# Shaping a nanobody against an Acinetobacter DUF1905 protein

A loop tryptophan stood out in the binding site of the target, a DUF1905 domain-containing protein from Acinetobacter. It shared the surface with a phenylalanine, a leucine and lysines.

Target sequence: MIDNERQFSVESTVQRYSGAGGWHYVIVPKKQAMEIKNYLLQRQSWGLISVTVTVGQSVWKTSIFPDKQSEGYLLPLKAEIRNKEKIYLGDSILFSIALSV

Starting nanobody: QVQLQESGGGLVQAGGSLRLSCTTSGFTFLDSLLSWFRQAPGEEREFVGAIVVATGYTDYADSVKGRFTISRDNAKNTFYLQMNSLKTEDTAVYYCAKGNDYAGYNRPGEMNYWGQGTQVTVSS

The predicted pose of the binder on its target:
Amino acid sequence: MIDNERQFSVESTVQRYSGAGGWHYVIVPKKQAMEIKNYLLQRQSWGLISVTVTVGQSVWKTSIFPDKQSEGYLLPLKAEIRNKEKIYLGDSILFSIALSV
Amino acid sequence: QVQLQESGGGLVQAGGSLRLSCTTSGFTFLDSLLSWFRQAPGEEREFVGAIVVATGYTDYADSVKGRFTISRDNAKNTFYLQMNSLKTEDTAVYYCAKGNDYAGYNRPGEMNYWGQGTQVTVSS
């Protein structure tokens, strides 16, 4: 098997969670979330999904988790990545998500 | 500086309940994904469940779904494992743990910080 990670490209607006802590995130919209679920052959329910994320020059591993309101996934944007890539609240960013099954 | 401390373990009869606590310090609690693991004698550590603190989203191992519930108290920087309908096979040392990122939350080898553990013993 070649390590053919399925990649999903998403453009989304940087938001901040309004609760205490205020961490930043983007939404993987419902359409791409459905593609991700179909790729995983529906082997899992709406759970945490381990992913590799690419934004600009940064590549890092994280997990995405379901967001009931959007019916998509939340992708956290840690401060290290935001600082390196000059990403700010309200920016529209292009990112890719790679799944390895 | 990252510290995790479990408490609440003990001896309980099968069918009973226990609530474990993990008090944390040295990191931003609301930005974390925190996990519970357990280890029976002679076994490897196994995943029990995890919580994304900011949203309250939880994930569980199949062996404990429906019986165990994870919650948190943001004011106390503490998260909990409520264990109901306990079975003798739940006997183990229970650990809370944290990795440096969200990847590998259910794999012991991906954890960077561990508590000291608390013993749970379920008698028949």

Every structure here, and every gain, loss or lack of effect, was estimated by computation rather than measured. Residues were numbered sequentially along each chain, not by an antibody scheme.

Initially, the binder's CDR1 lay against target A20, G21 and W23. CDR2 reached from target W23 across F65 to the W46–L48 loop, and CDR3 followed the target strand K61–S63.

## CDR3 and CDR1 at the target strand and tryptophan loop

The first step, A103D, changed a CDR3 alanine that rested against target K61 and T62. It was predicted to be beneficial, and the variant became the current lead. The aspartate still touched K61, while binder D101 gained a salt bridge to target K78 and binder Y102 a hydrogen bond to target W23. Negative charge probably suited this lysine-bearing surface.

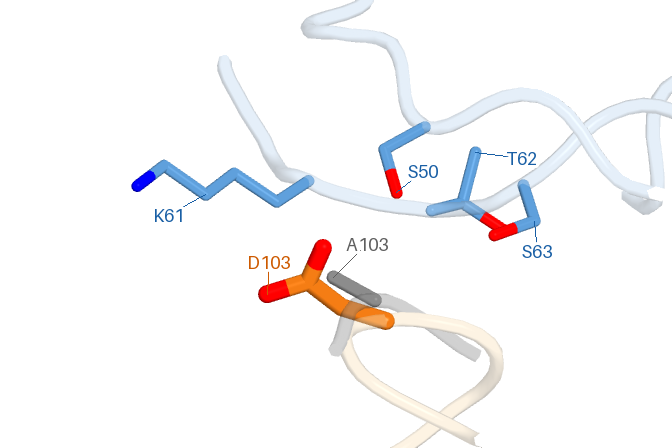
Binder A103D is shown near target K61, T62 and S63, with the old side chain gray, the new one orange and target residues blue. In every panel, a dashed line is a polar contact in that particular model; only those that persist from model to model count as bonds in the text.

In CDR1, L30D replaced a leucine that touched target A20. The mutation was predicted to be strongly deleterious and was dropped. No reliable binding pose emerged, perhaps because a charge was a poor substitute at a nonpolar contact.

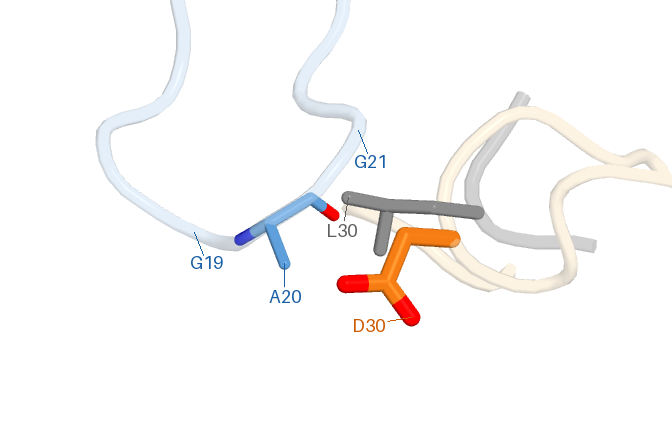
Binder L30D is shown beside target G19, A20 and G21.

L30F exchanged the same leucine, next to target A20, for an aromatic residue. The predicted effect was neutral, so leucine stayed. The ring reached target Y17 and G19 as well as A20, suggesting that this edge accepted a larger nonpolar group without rewarding it.

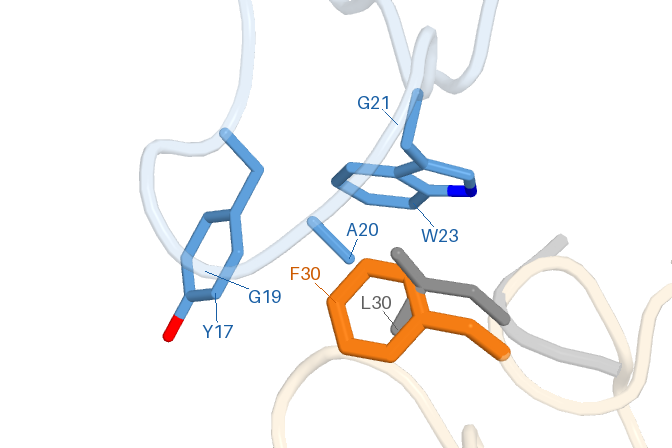
Binder L30F is shown with target Y17, G19, A20 and W23.

G104N added a side chain to a CDR3 glycine that only grazed target S50. It was predicted to be very harmful, and the current lead was retained. The variant could not be placed with confidence, a result that the glycine's faint contact did not explain.

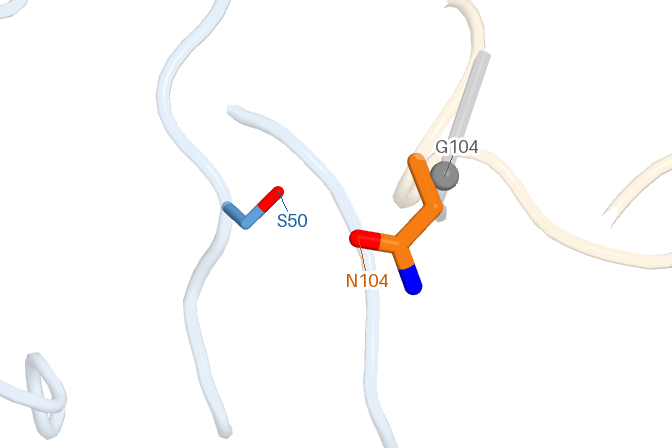
Binder G104N, overlaid on the earlier design's pose, is shown near target S50.

## CDR2 on the aromatic patch

Binder T55 nestled among target Y17, W23 and F65. Its mutation T55N was predicted to be highly deleterious and was discarded. The complex had no dependable arrangement, possibly because asparagine lacked the branched shape and methyl group that threonine offered these rings.

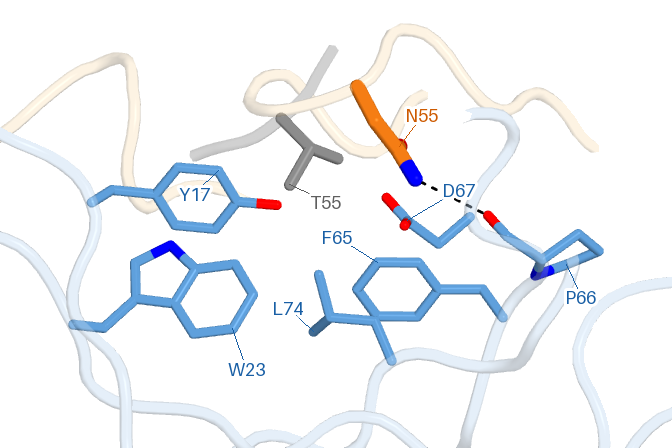
Binder T55N is shown among target Y17, W23, F65 and L74.

Y57W enlarged a binder tyrosine lying against target L48, F65 and P66. The prediction was of a very harmful change, so tyrosine remained. The binding pose became uncertain, hinting that this position was sensitive to the exact form of its ring.

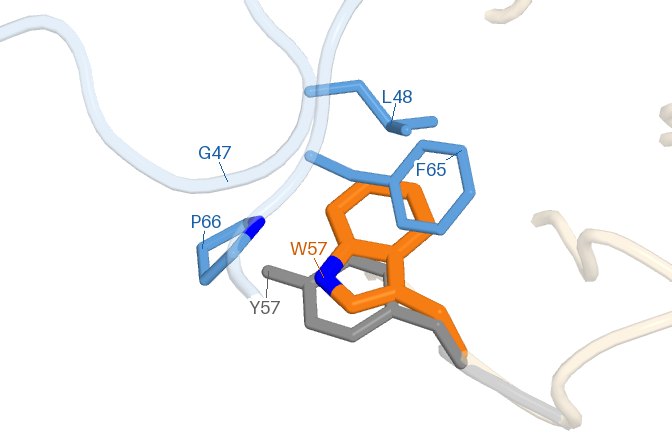
Binder Y57W, overlaid on the earlier design's pose, is shown with target G47, L48, F65 and P66.

With T55E, glutamate replaced the binder threonine facing target Y17, W23 and F65. This was predicted to be strongly deleterious and was not kept. No convincing pose was found, and a long, charged side chain probably fitted poorly among aromatic rings.

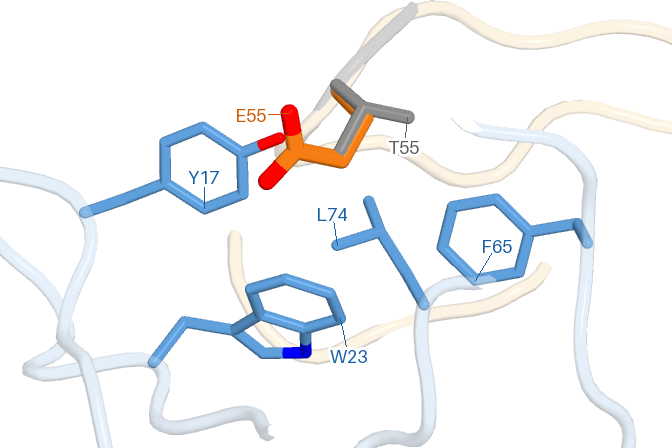
Binder T55E, overlaid on the earlier design's pose, is shown among target Y17, W23 and F65.

Y57F removed only the hydroxyl from the binder tyrosine on target L48, F65 and P66. It was predicted to be very harmful, leaving the current lead unchanged. The variant had no well-defined pose. In the starting design, this tyrosine had hydrogen-bonded to the backbone of target W46 and G47, but the current lead lacked those bonds, so its contacts did not explain the loss.

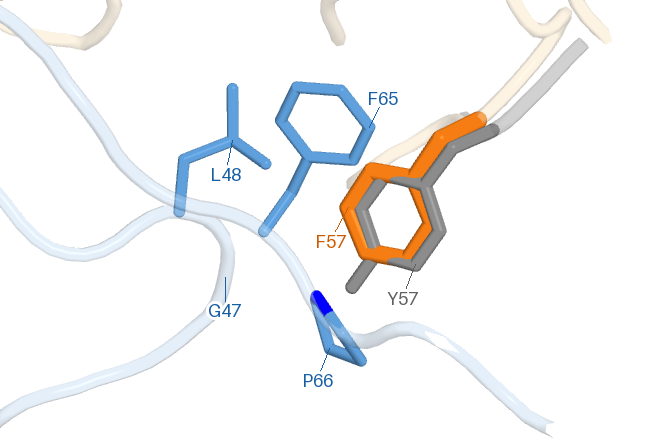
Binder Y57F is shown beside target G47, L48, F65 and P66.

A54P put proline in place of a binder alanine touching target W23. Predicted to be helpful, it was carried forward. Proline touched the same tryptophan, so the gain may have come from a stiffer CDR2 loop or a snugger fit against the indole ring.

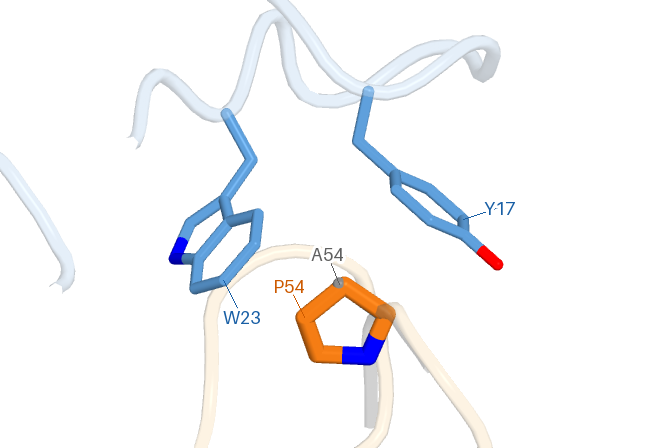
Binder A54P is shown with target Y17 and W23.

## CDR3 and CDR2 around target K61, L48 and F65

D103A restored the original alanine where the binder aspartate now contacted target K61 and T62. The reversion was predicted to be strongly deleterious, and aspartate stayed. Alanine kept both neighbours, while binder V52 gained contact with target W23 and binder Y102 lost contact with target F65. The result supported the idea that charge near K61 mattered more than simple packing.

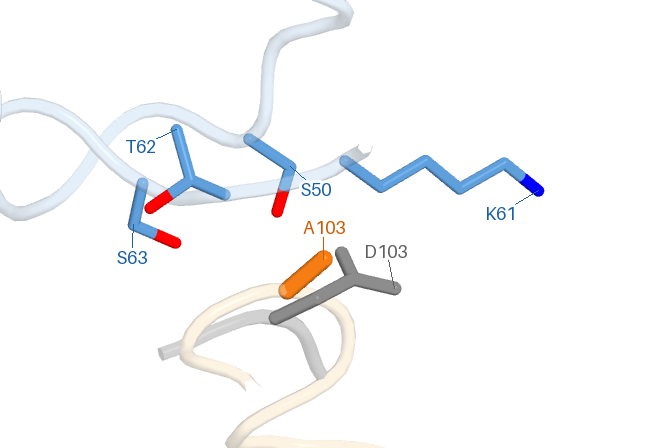
Binder D103A is shown near target K61, T62 and S63.

The next step, T55R/D59G, altered both the binder threonine against target Y17, W23 and F65 and a binder aspartate against target L48. Together the mutations were predicted to be very harmful, and neither was kept. No trustworthy pose remained. A bulky charge among the rings, removal of the aspartate, or both could have been responsible.

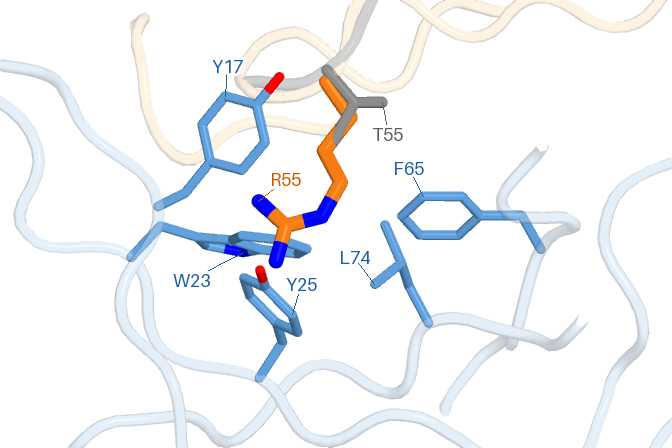
Binder T55R, overlaid on the earlier design's pose, is shown among target Y17, W23, Y25 and F65.

Y105F changed a CDR3 tyrosine that leaned on target L48 and hydrogen-bonded to its backbone. The mutation was predicted to be beneficial and joined the current lead. Phenylalanine kept the packing, and binder D59 now bonded to the L48 backbone. Binder Y102 gained a backbone-to-backbone hydrogen bond with target S63 while losing contact with target F65. Removing the hydroxyl may have let both loops settle more favorably.

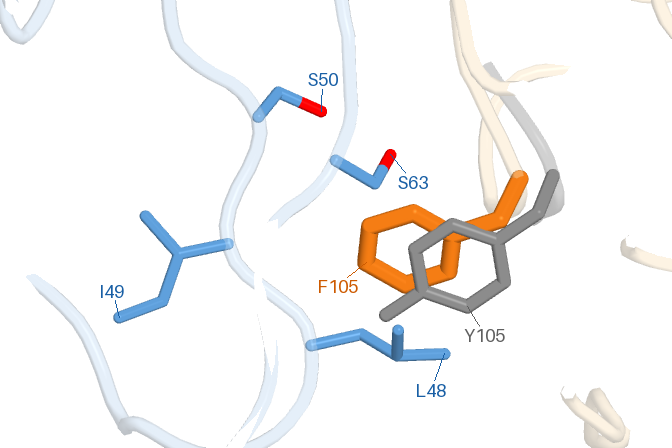
Binder Y105F is shown beside target L48, I49, S50 and S63.

V52F enlarged a CDR2 valine in contact with target F65. A deleterious effect was predicted, so valine was retained. The new ring touched target W23 and F65, binder L33 reached F65, and the backbone of binder P54 bonded to target Y17. However, binder T55 and Y57 lost F65, and binder D31 lost W23. The added bulk apparently displaced useful contacts.

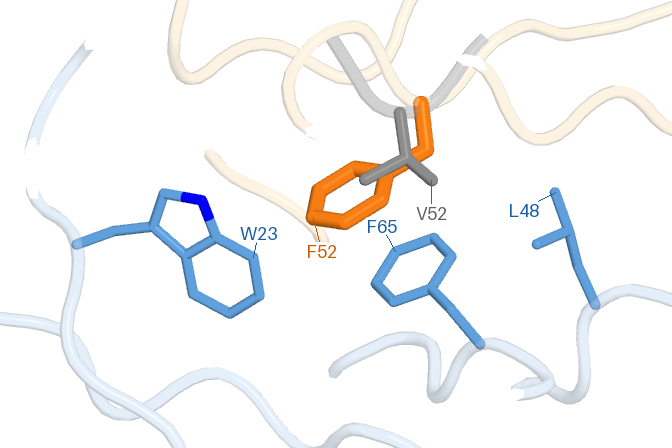
Binder V52F is shown with target W23, L48 and F65.

## The surface from target W23 to L48

T55V/G104N changed the binder threonine, now against target Y17 and F65, along with the binder glycine, now just brushing target S63. The pair was predicted to be helpful and gave the new current lead. Valine contacted target Y17, W23 and F65, whereas asparagine only skimmed S63. Binder D31 and R107 gained hydrogen bonds to target W23 and S50, respectively, and binder L30 left target A20.

Valine, a nonpolar match for threonine's shape, plausibly suited the aromatic patch. It was never tried alone, however, and the current lead had changed since the earlier G104N step, so neither mutation could take sole credit.

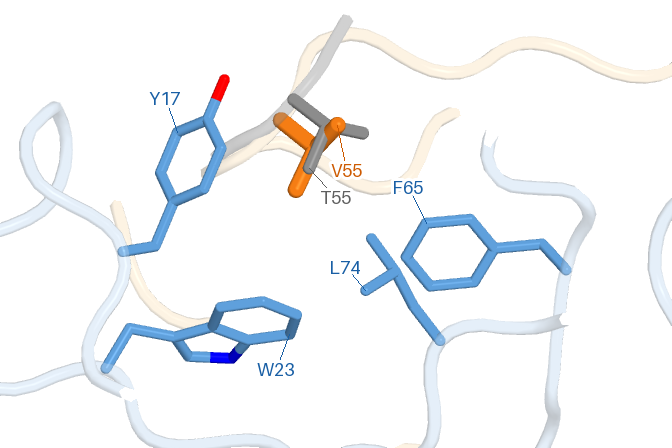
Binder T55V is shown among target Y17, W23, F65 and L74.

P54F replaced the binder proline resting on target W23. It was predicted to be highly deleterious and was set aside. Phenylalanine touched target Y17, G21, G22 and W23, but binder D31 lost its hydrogen bond to W23, binder V55 lost its contact there, and binder D59 left target G47. A compact residue probably let these neighbours stay seated.

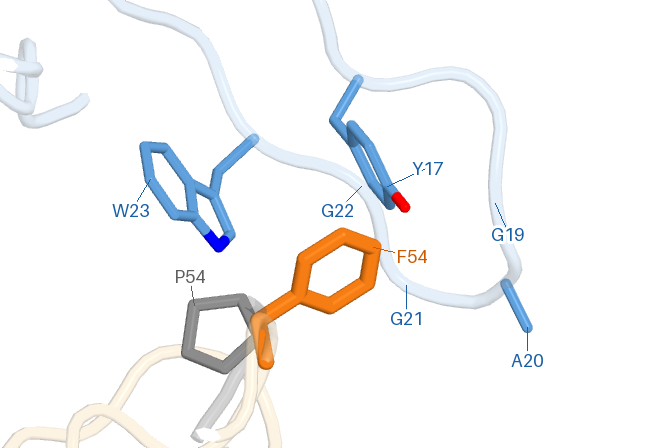
Binder P54F is shown with target Y17, G21, G22 and W23.

In CDR1, D31W replaced the aspartate that hydrogen-bonded to target W23. The change was predicted to be very harmful, and aspartate was kept. The new tryptophan lay against target G21, G22 and W23, but this packing seemingly could not compensate for the lost polar interaction.

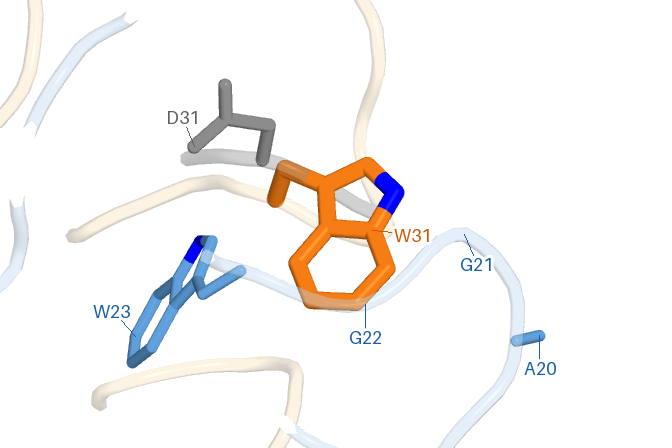
Binder D31W is shown beside target A20, G21, G22 and W23.

D59F altered the CDR2 aspartate that touched target G47 and L48 and bonded to the L48 backbone. Predicted to be strongly deleterious, it was not adopted. The binder no longer had a clear pose, perhaps because phenylalanine added bulk and its side chain could not form that hydrogen bond.

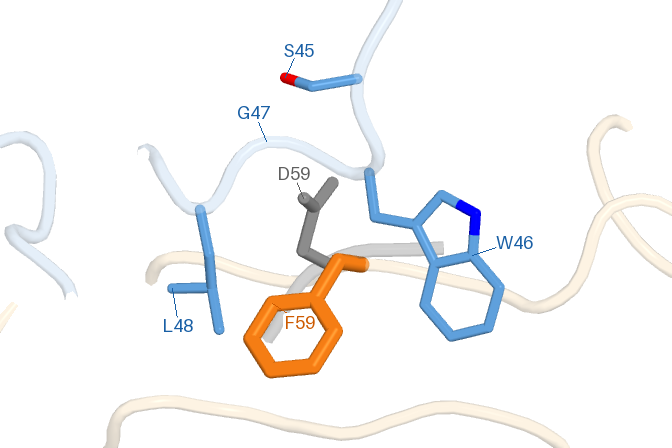
Binder D59F is shown near target S45, W46, G47 and L48.

## The whole interface

The best design carried A54P/T55V/A103D/G104N/Y105F, a combination predicted to be highly beneficial relative to the start.

Final nanobody: QVQLQESGGGLVQAGGSLRLSCTTSGFTFLDSLLSWFRQAPGEEREFVGAIVVPVGYTDYADSVKGRFTISRDNAKNTFYLQMNSLKTEDTAVYYCAKGNDYDNFNRPGEMNYWGQGTQVTVSS

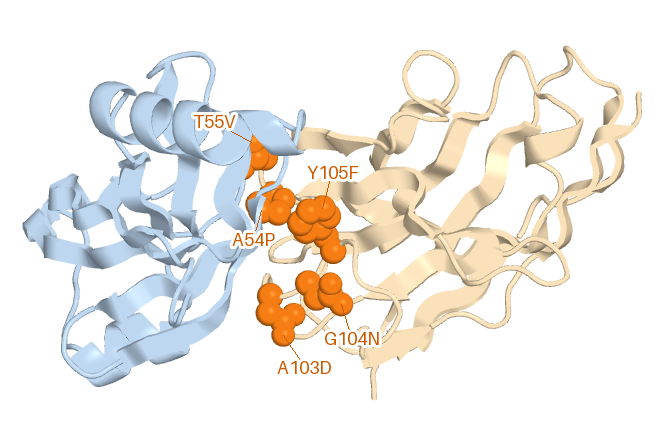
The final complex is shown with the target pale blue, the binder pale orange and the side chains that differ from the start as orange spheres.

Against target Y17, W23 and F65, the predictions favored compact nonpolar side chains: binder V52, P54 and V55, the last adopted together with N104. Around target L48, they favored tyrosine at binder position 57, phenylalanine at 105 and a hydrogen-bonding aspartate at 59. Polar contacts completed the modelled interface, with binder D31 bonded to target W23, binder Y102 to target W23 and S63, and binder R107 to target S50. The binder's acidic D101 and D103 faced target K78 and K61.

The predictions argued against large aromatics at binder positions 31, 52, 54 and 59, aspartate at 30, and asparagine or charged residues at 55. They also disfavored swapping binder Y57 for phenylalanine or tryptophan, or removing the charge at 103. Overall, they favored close fit and preserved neighbouring contacts over simply touching more of the target.